Editing a minibinder against a cyanobacterial IS200-like transposase domain

The site posed a problem of mixed chemistry: exposed aromatic rings on helices, set among polar side chains and many arginines and lysines. A binder had to cover the greasy patches while accommodating hydrogen-bonding groups and positive charge. The target was a transposase IS200-like domain-containing protein from Cyanophyceae, and the binder had 70 residues. All structures and binding outcomes here were computed, and none was measured.

Target sequence: MKYNPDIHNRQSIRLRGYDYSQPGAYFVTICIYHKQCLLGEIKDQTVMLNCYGEVVKFNWFNLTRVYPLIQLDSFVIMPNHIHGIIILTDHSHTLSKVVQGFKTFSSRRINQLRSLSKVPVWQRGYYEHIIRDENALQKIREYIVNNPYNWNQDEMHPSHQFPISQNITTPLGRASAVNETSPPEF

Starting binder sequence: MKVSELQNLFEEGGKWHLMAAVLAEDAPGDESIYVAERVFDTEAEAQAAMANSDEIRELEREAAEALARQ

This is the structural model for those sequences.
């Protein structure tokens, strides 16, 4: 492996005093529970949202009404997950509170539409990555925009889950990670 | 167990809805979500209510009471 985070000592710089509630641009990935394709489908490299995907879209863009000091950059809804960039412009709200609000109110509405209660919509937690410079921001924007075009190769695509998720005999720790895919490192 | 207190503000059916929700943190996938709501004719009224800490505190108390009645 040519990349090794421990050798580079970046952990001391990234972790020292860094507060993820600080102003900054944050790349987030939020996955549907069990990676179910709940939000729609891809046809001809285009995302076709269903009514649940439309709820997700509404609640994402409504975030700036609730949190007027955030900004929303690139965003994509995939059949079983979303990617987006949230920009915190001050210290009034943490990223985790913004994401938790989005998950809470979108899941409430989705469950109303499917006439269910207490049924998970989102996987617990979310992926987050601080965007540290303009070059990284541009690369992440491109990744988001191209996500629908690359769906068949996406690690979260259902066709890729069974070969990996069948690995009950996979080395320790991999079974818990099989249902969660991290975005590419930037 | 931690409880998160969250708000939402949106337009639906020509009215403005201010919601407060409480939920248990750390539940697998999701815990029960309990919501209390106020409805206003204008966004300005709903925004003023959301900025009013007494109104939000009351709304959150109502959501918590709904949870307790389950």
């Amino acid at each position: 492996m040519k990349y090794n985070p421990d050798i580079h000592n970046r952990q001391s710089i990234r972790l020292r005093g860094y507060d993820y509630s600080q102003p900054g641009a944050y790349f987030v990935t939020i996955c549907i529970y069990h990676k179910q394709c709940l939000l729609g489908e891809i046809k001809d490299q285009t995302v076709m949202l269903n009514c649940y995907g439309e709820v997700v879209k509404f609640n994402w863009f409504n975030l700036t009404r609730v949190y007027p000091l955030i900004q929303l950059d690139s965003f994509v809804i995939m059949p079983n997950h979303i990617h987006g960039i949230i920009i915190l412009t001050d210290h009034s709200h943490t990223l985790s509170k913004v994401v938790q609000g989005f998950k809470t109110f979108s899941s409430r509405r989705i469950n109303q539409l499917r006439s269910l209660s207490k049924v998970p919509v989102w996987q617990r937690g979310y992926y987050e990555h601080i965007i540290r410079d303009e070059n990284a921001l541009q690369k992440i924007r491109e990744y988001i925009v191209n996500n629908p075009y690359n769906w068949n190769q996406d690690e979260m695509h259902p066709s890729h889950q069974f070969p990996i998720s069948q690995n009950i005999t996979t080395p320790l720790g991999r079974a818990s990670a099989v249902n969660e895919t991290s975005p590419p490192e930037f | 167990m931690k409880v998160s207190e969250l708000q939402n503000l949106f337009e639906e059916g020509g009215k403005w809805h201010l919601m407060a929700a409480v939920l248990a943190e750390d539940a697998p996938g999701d815990e029960s979500i309990y919501v209390a709501e106020r409805v206003f004719d204008t966004e300005a009224e709903a925004q003023a209510a959301m900025a009013n800490s007494d109104e939000i505190r009351e709304l959150e108390r109502e959501a918590a009471e709904a949870l307790a009645r389950q």

The starting design, which served as the first lead, presented three strands to the target. Binder Leu6, Asn8, Met19 and Ala21 gathered around target Phe105, and binder Phe10 met target Phe58. Binder Asn8 and the backbone of Leu9 hydrogen-bonded to target Asn62, while binder Glu12 and Glu43 formed salt bridges with target Arg109 and Arg65, respectively. Every edit was made in the binder, on the current lead.

The predicted outcome of L6G was no real change in binding. On the first strand, Leu6 had lain against target Lys97, Gln100, Gly101, Thr104 and Phe105, whereas glycine only grazed Phe105. Binder Ser4 also lost its hydrogen bond to target Gln100, and binder Met50 reached target Val66. That new contact may have compensated, but the broad footprint of Leu6 seemed dispensable. The lead was unchanged.

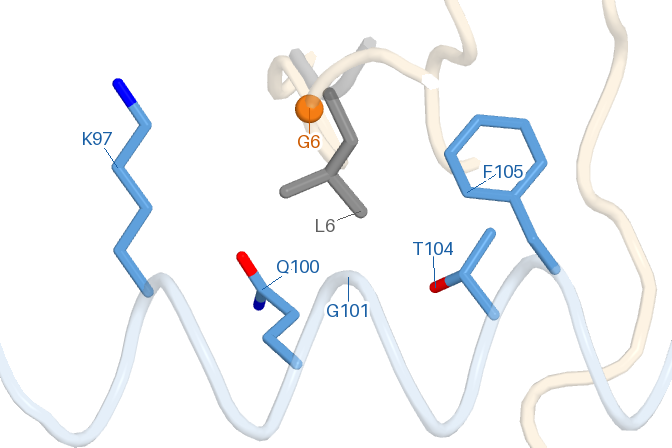
L6G beside target Lys97, Gln100, Gly101, Thr104 and Phe105, with the old side chain gray, the new one orange and target residues blue. Here and below, any dashes link polar atoms that lie close in one sampled model; a bond that most other predictions lack is treated as absent in the text.

What N8K did was sharply reduce predicted binding. Asn8, on the first strand, had hydrogen-bonded to target Asn62 while resting against Phe105. The lysine mutant could not be placed reliably on the target and was dropped. A long, charged side chain probably fitted poorly where a compact amide had served both neighbors.

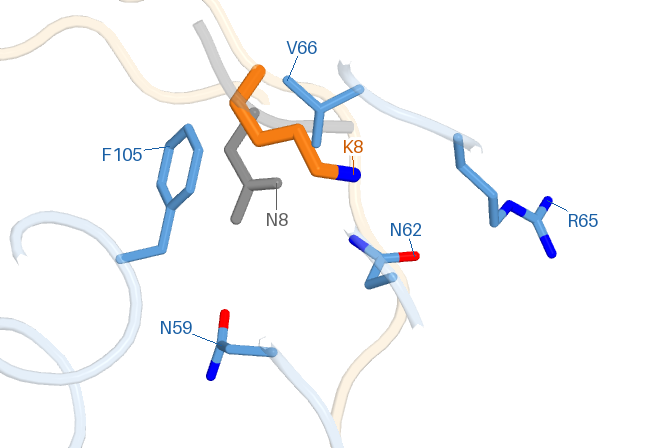
N8K with target Asn59, Asn62, Arg65, Val66 and Phe105.

Taken on its own, L9E appeared to strongly disfavor binding in the model. Leu9, next along the strand, had leaned on target Arg65 and hydrogen-bonded through its backbone to Asn62. Glutamate might have paired with the arginine, but no dependable complex emerged. This suggested that nonpolar contact was more useful here than an opposite charge, and leucine stayed.

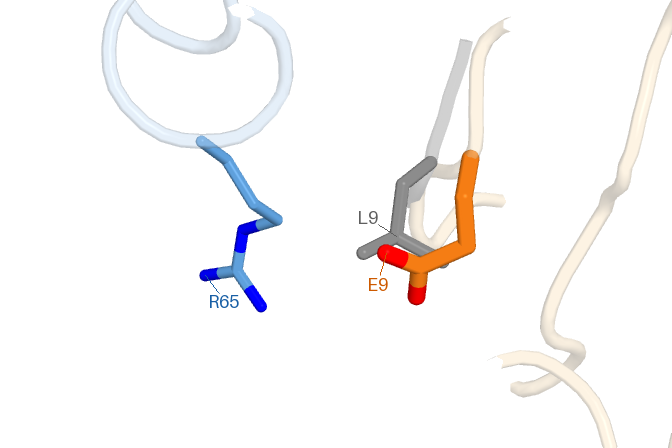
L9E beside target Arg65.

Against the target, the G29W mutant was predicted to perform on par with the current lead. Gly29, on the third strand, had only brushed target Pro120 and Arg124. Tryptophan settled against Pro120, a common pairing of rings, but this peripheral contact brought no evident benefit and was not kept.

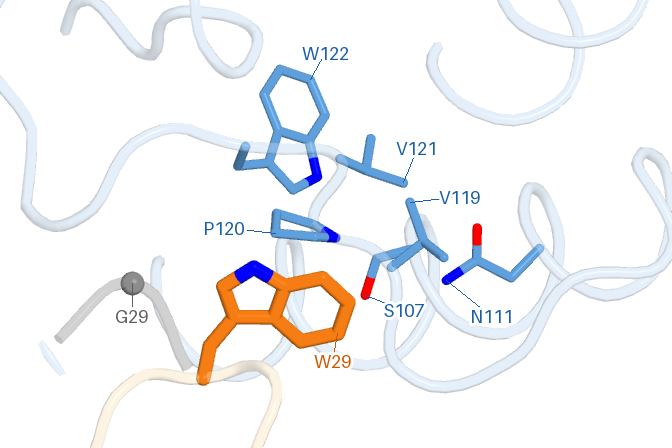
G29W near target Pro120, Val121 and Trp122, with the old binder laid onto the new pose.

I33M produced no real change in computed binding. Ile33, also on the third strand, had touched target Thr104, and the longer methionine reached Arg108 as well. The extra reach apparently added little, so isoleucine remained.

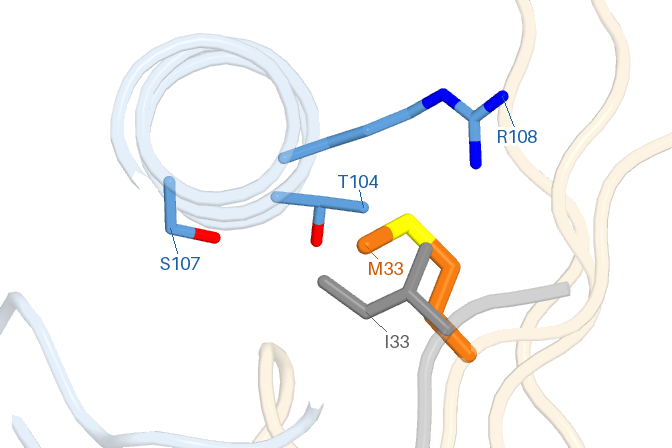
I33M with target Thr104, Ser107 and Arg108.

L9M left predicted binding as it was. Methionine preserved both the backbone hydrogen bond to target Asn62 and the contact with Arg65, although binder Leu6 slipped away from target Lys97. Another sizeable nonpolar side chain could apparently lie along the arginine much as leucine had. The edit was not carried forward.

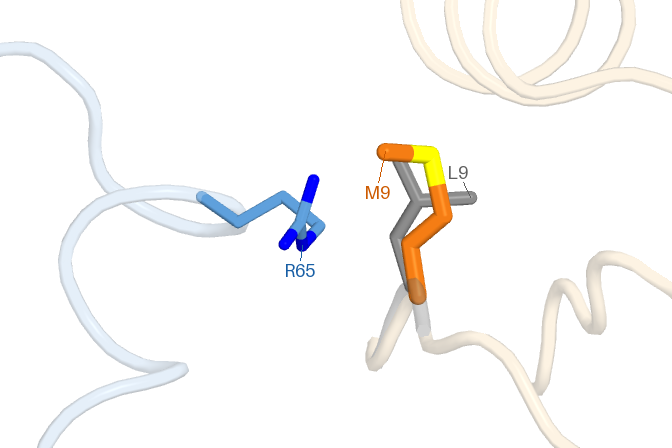
L9M beside target Arg65.

On its own, I33L appeared binding-neutral in the calculation. Leucine kept the contact with target Thr104 and added Arg108, while binder Ser4 lost its hydrogen bond to target Gln100. The position seemed indifferent to where its side chain branched, and the lead stood.

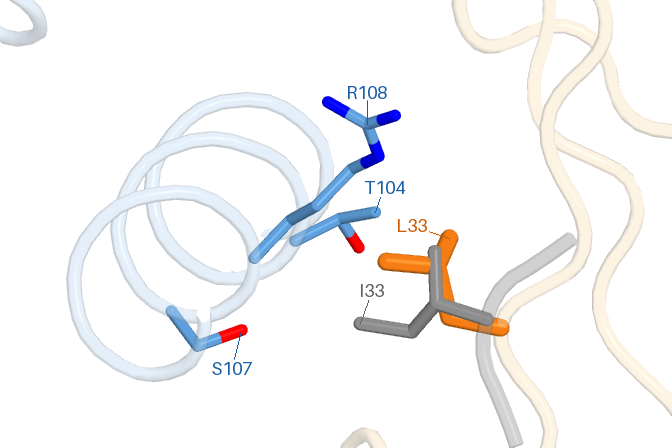
I33L with target Thr104, Ser107 and Arg108.

The L9A mutant was predicted to perform far worse than the current lead and was set aside. Where leucine had engaged target Arg65 and Asn62, alanine yielded no trustworthy binding arrangement. Alanine has the same backbone groups, so the likely cause was lost bulk. Together with glutamate and methionine, it pointed to a need for both size and nonpolar character.

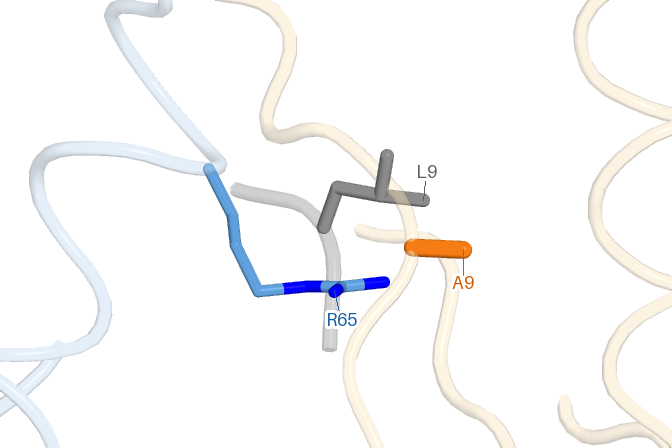
L9A beside target Arg65.

The predicted outcome of P28D was a gain in binding. Pro28, in the loop between the second and third strands, had skimmed target Arg124. Aspartate made no lasting target contact itself, but binder Glu25 now formed a salt bridge with Arg124. The benefit was probably indirect: removing proline may have let the loop adjust, and added negative charge may have suited the basic surface. This mutant became the current lead.

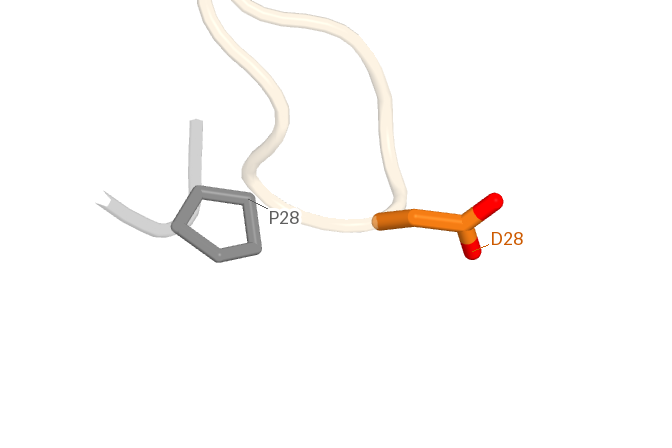
P28D, with the old binder laid onto the new pose and no target residue close enough to draw.

S32E did essentially nothing to modelled binding. Ser32, on the third strand, had hardly reached target Lys118, whereas glutamate lay against it and formed a salt bridge. Meanwhile, the bridge from binder Glu25 to target Arg124 disappeared. One ion pair seemed to have been traded for another, and the lead kept Ser32.

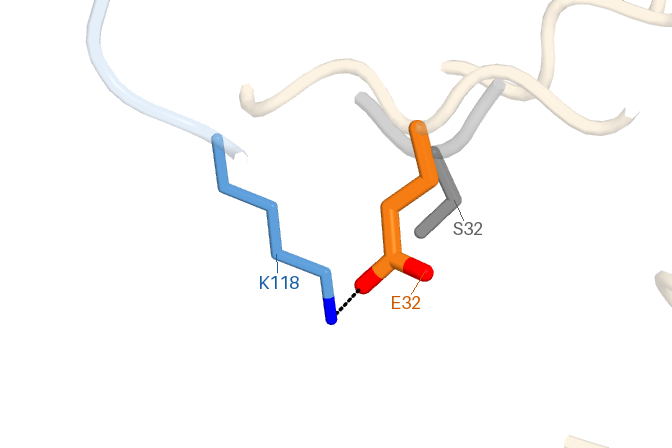
S32E beside target Lys118.

Taken alone, M19Q was predicted to be binding-neutral. On the second strand, Met19 had nestled against target Phe105 and Arg108, and glutamine touched both only lightly. A neutral polar side chain of similar length was apparently tolerated despite the looser fit. It was not adopted.

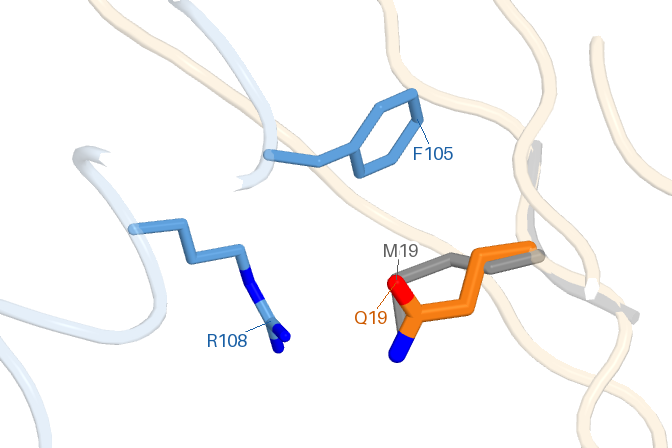
M19Q with target Phe105 and Arg108.

The N8M mutant performed far worse than the current lead in the prediction. Methionine kept the contact with target Phe105 and added Phe58, but gave up the hydrogen bond to Asn62. Elsewhere, binder Met50 gained target Val66 and binder Leu6 lost target Lys97. Since lysine had also fared badly, the small amide of Asn8 seemed to matter more than added nonpolar contact, and it was retained.

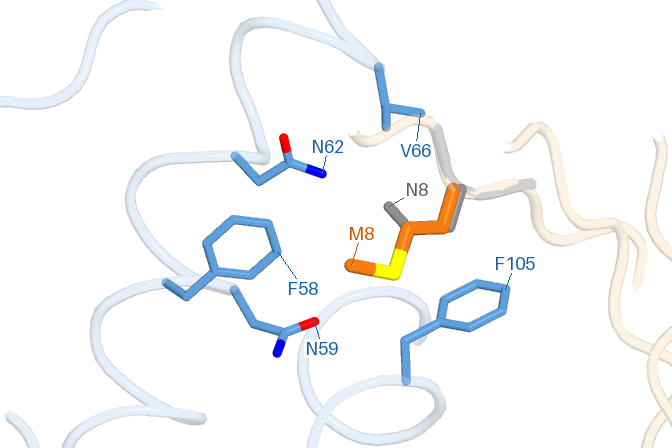
N8M with target Phe58, Asn59, Asn62, Val66 and Phe105.

The computed result of F10Y was no real change in binding. Tyrosine met target Phe58 just as the first-strand phenylalanine had, and its hydroxyl gained no hydrogen bond to the target. The shared ring presumably did the work, so Phe10 stayed.

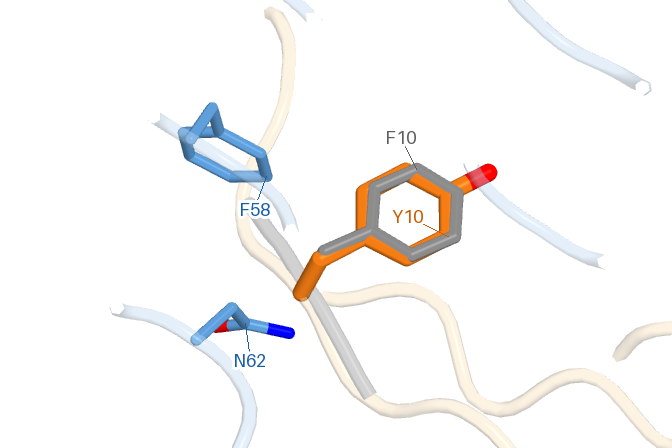
F10Y with target Phe58 and Asn62.

What E5F did was boost predicted binding. Glu5, early in the first strand, had made only glancing contact with target Lys97, whereas Phe5 hydrogen-bonded to it through the backbone. The ring itself showed no packing against the target. Phenylalanine favors strand conformations and may have steadied this segment, though the contacts did not establish that. The mutant, carrying P28D and E5F, became the current lead.

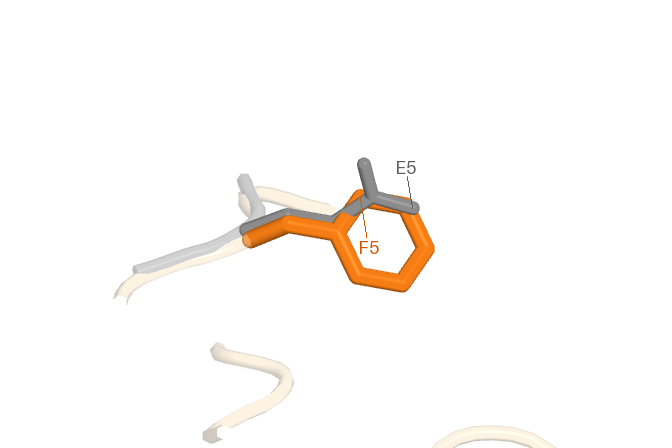
E5F, with no target residue close enough to draw.

Tried again on this lead, M19Q once more appeared binding-neutral in the model. The close contacts of Met19 with target Phe105 and Arg108 dwindled to a faint touch on Phe105. Snug packing here again seemed optional, and methionine was left in place.

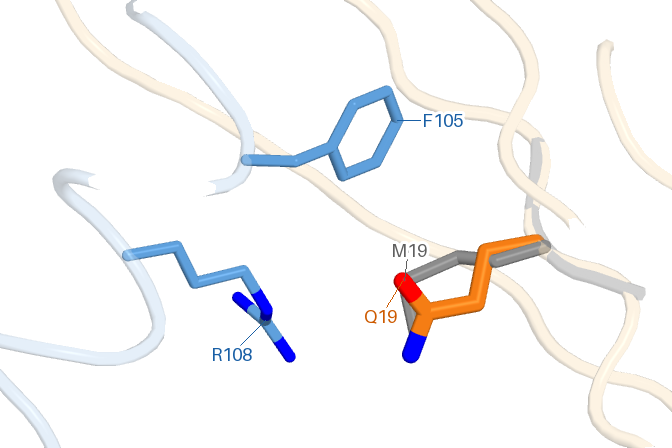
M19Q on the lead containing Phe5, with target Phe105 and Arg108.

Against the target, the M19K mutant was predicted to do far worse than the current lead. The methionine contacts with target Phe105 and Arg108 gave way to an uncertain complex. Because glutamine had been tolerated, polarity alone was an unlikely cause, and positive charge next to Arg108 was the more plausible one. The edit was discarded.

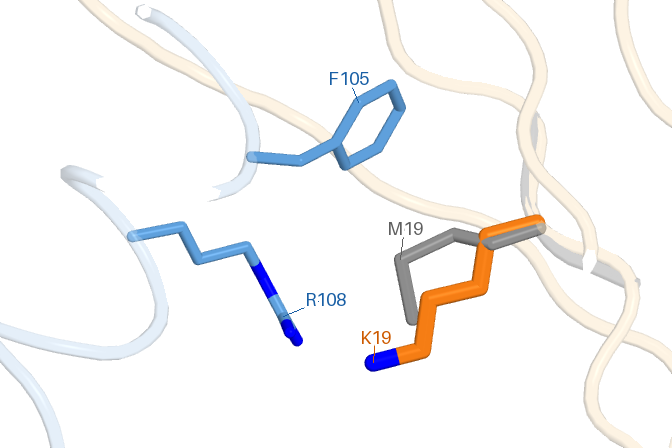
M19K near target Phe105 and Arg108, with the mutant laid onto the earlier design's pose.

I33F brought no real change in predicted binding. In this lead Ile33 already touched both target Thr104 and Arg108, and phenylalanine did the same, while binder Ser4 lost its hydrogen bond to target Gln100. There was apparently room for a ring but no reward for it, and the lead was unchanged.

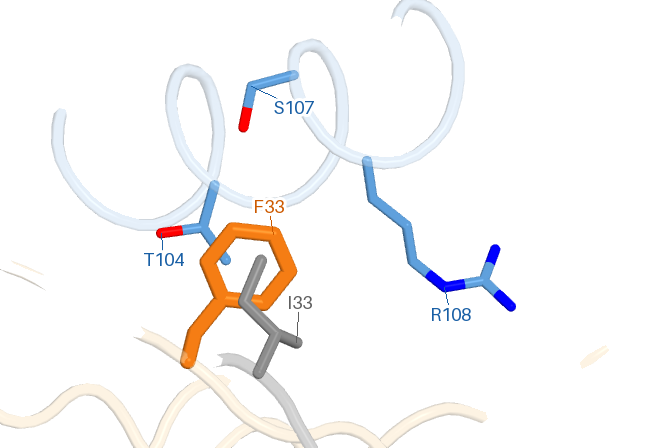
I33F with target Thr104, Ser107 and Arg108.

I33V left computed binding as it was and was not kept. The shorter valine held on to target Thr104 but no longer reached Arg108, and the bond from binder Ser4 to target Gln100 was again absent. Neither contact seemed essential.

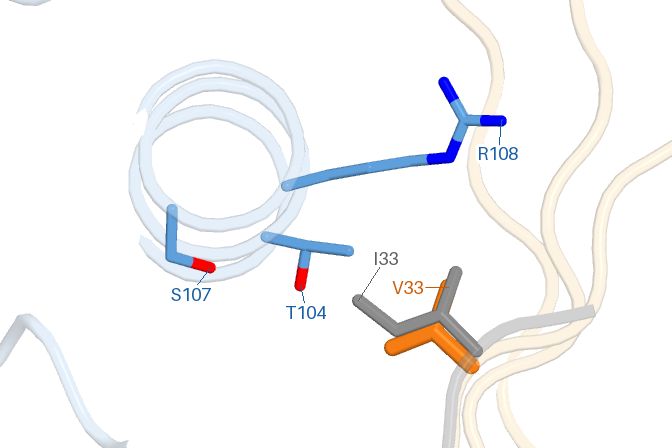
I33V with target Thr104, Ser107 and Arg108.

The best design overall carried P28D and E5F. It was predicted to bind better than the start, with a confidently modelled interface that also included a backbone hydrogen bond from binder Gly29 to target Arg124.

Final binder sequence: MKVSFLQNLFEEGGKWHLMAAVLAEDADGDESIYVAERVFDTEAEAQAAMANSDEIRELEREAAEALARQ

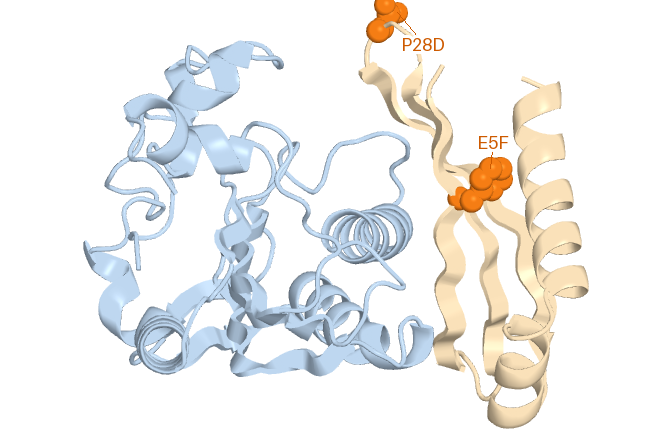
The final complex, with the target pale blue, the binder pale orange and the changed side chains, Phe5 and Asp28, as orange spheres.

The predictions favored a binder anchored by its first strand near target Asn62, Arg65 and Phe105. Binder position 8 called for the compact, hydrogen-bonding asparagine, and position 9 for a sizeable nonpolar residue such as leucine or methionine. Position 19, facing target Phe105 and Arg108, accepted uncharged methionine or glutamine. Either aromatic residue tried at position 10 suited target Phe58, and position 33 took every nonpolar residue tried against target Thor104's side of the site. The salt bridges from binder Glu12 and Glu43 persisted but were never tested.

The predicted gains came at the margins, from Phe5 and Asp28, and coincided with a backbone hydrogen bond to target Lys97 and a salt bridge from binder Glu25 to target Arg124. Added contact alone, as at binder positions 29 and 33, earned nothing. The predictions argued most strongly against lysine or methionine at position 8, alanine or glutamate at position 9, and lysine at position 19.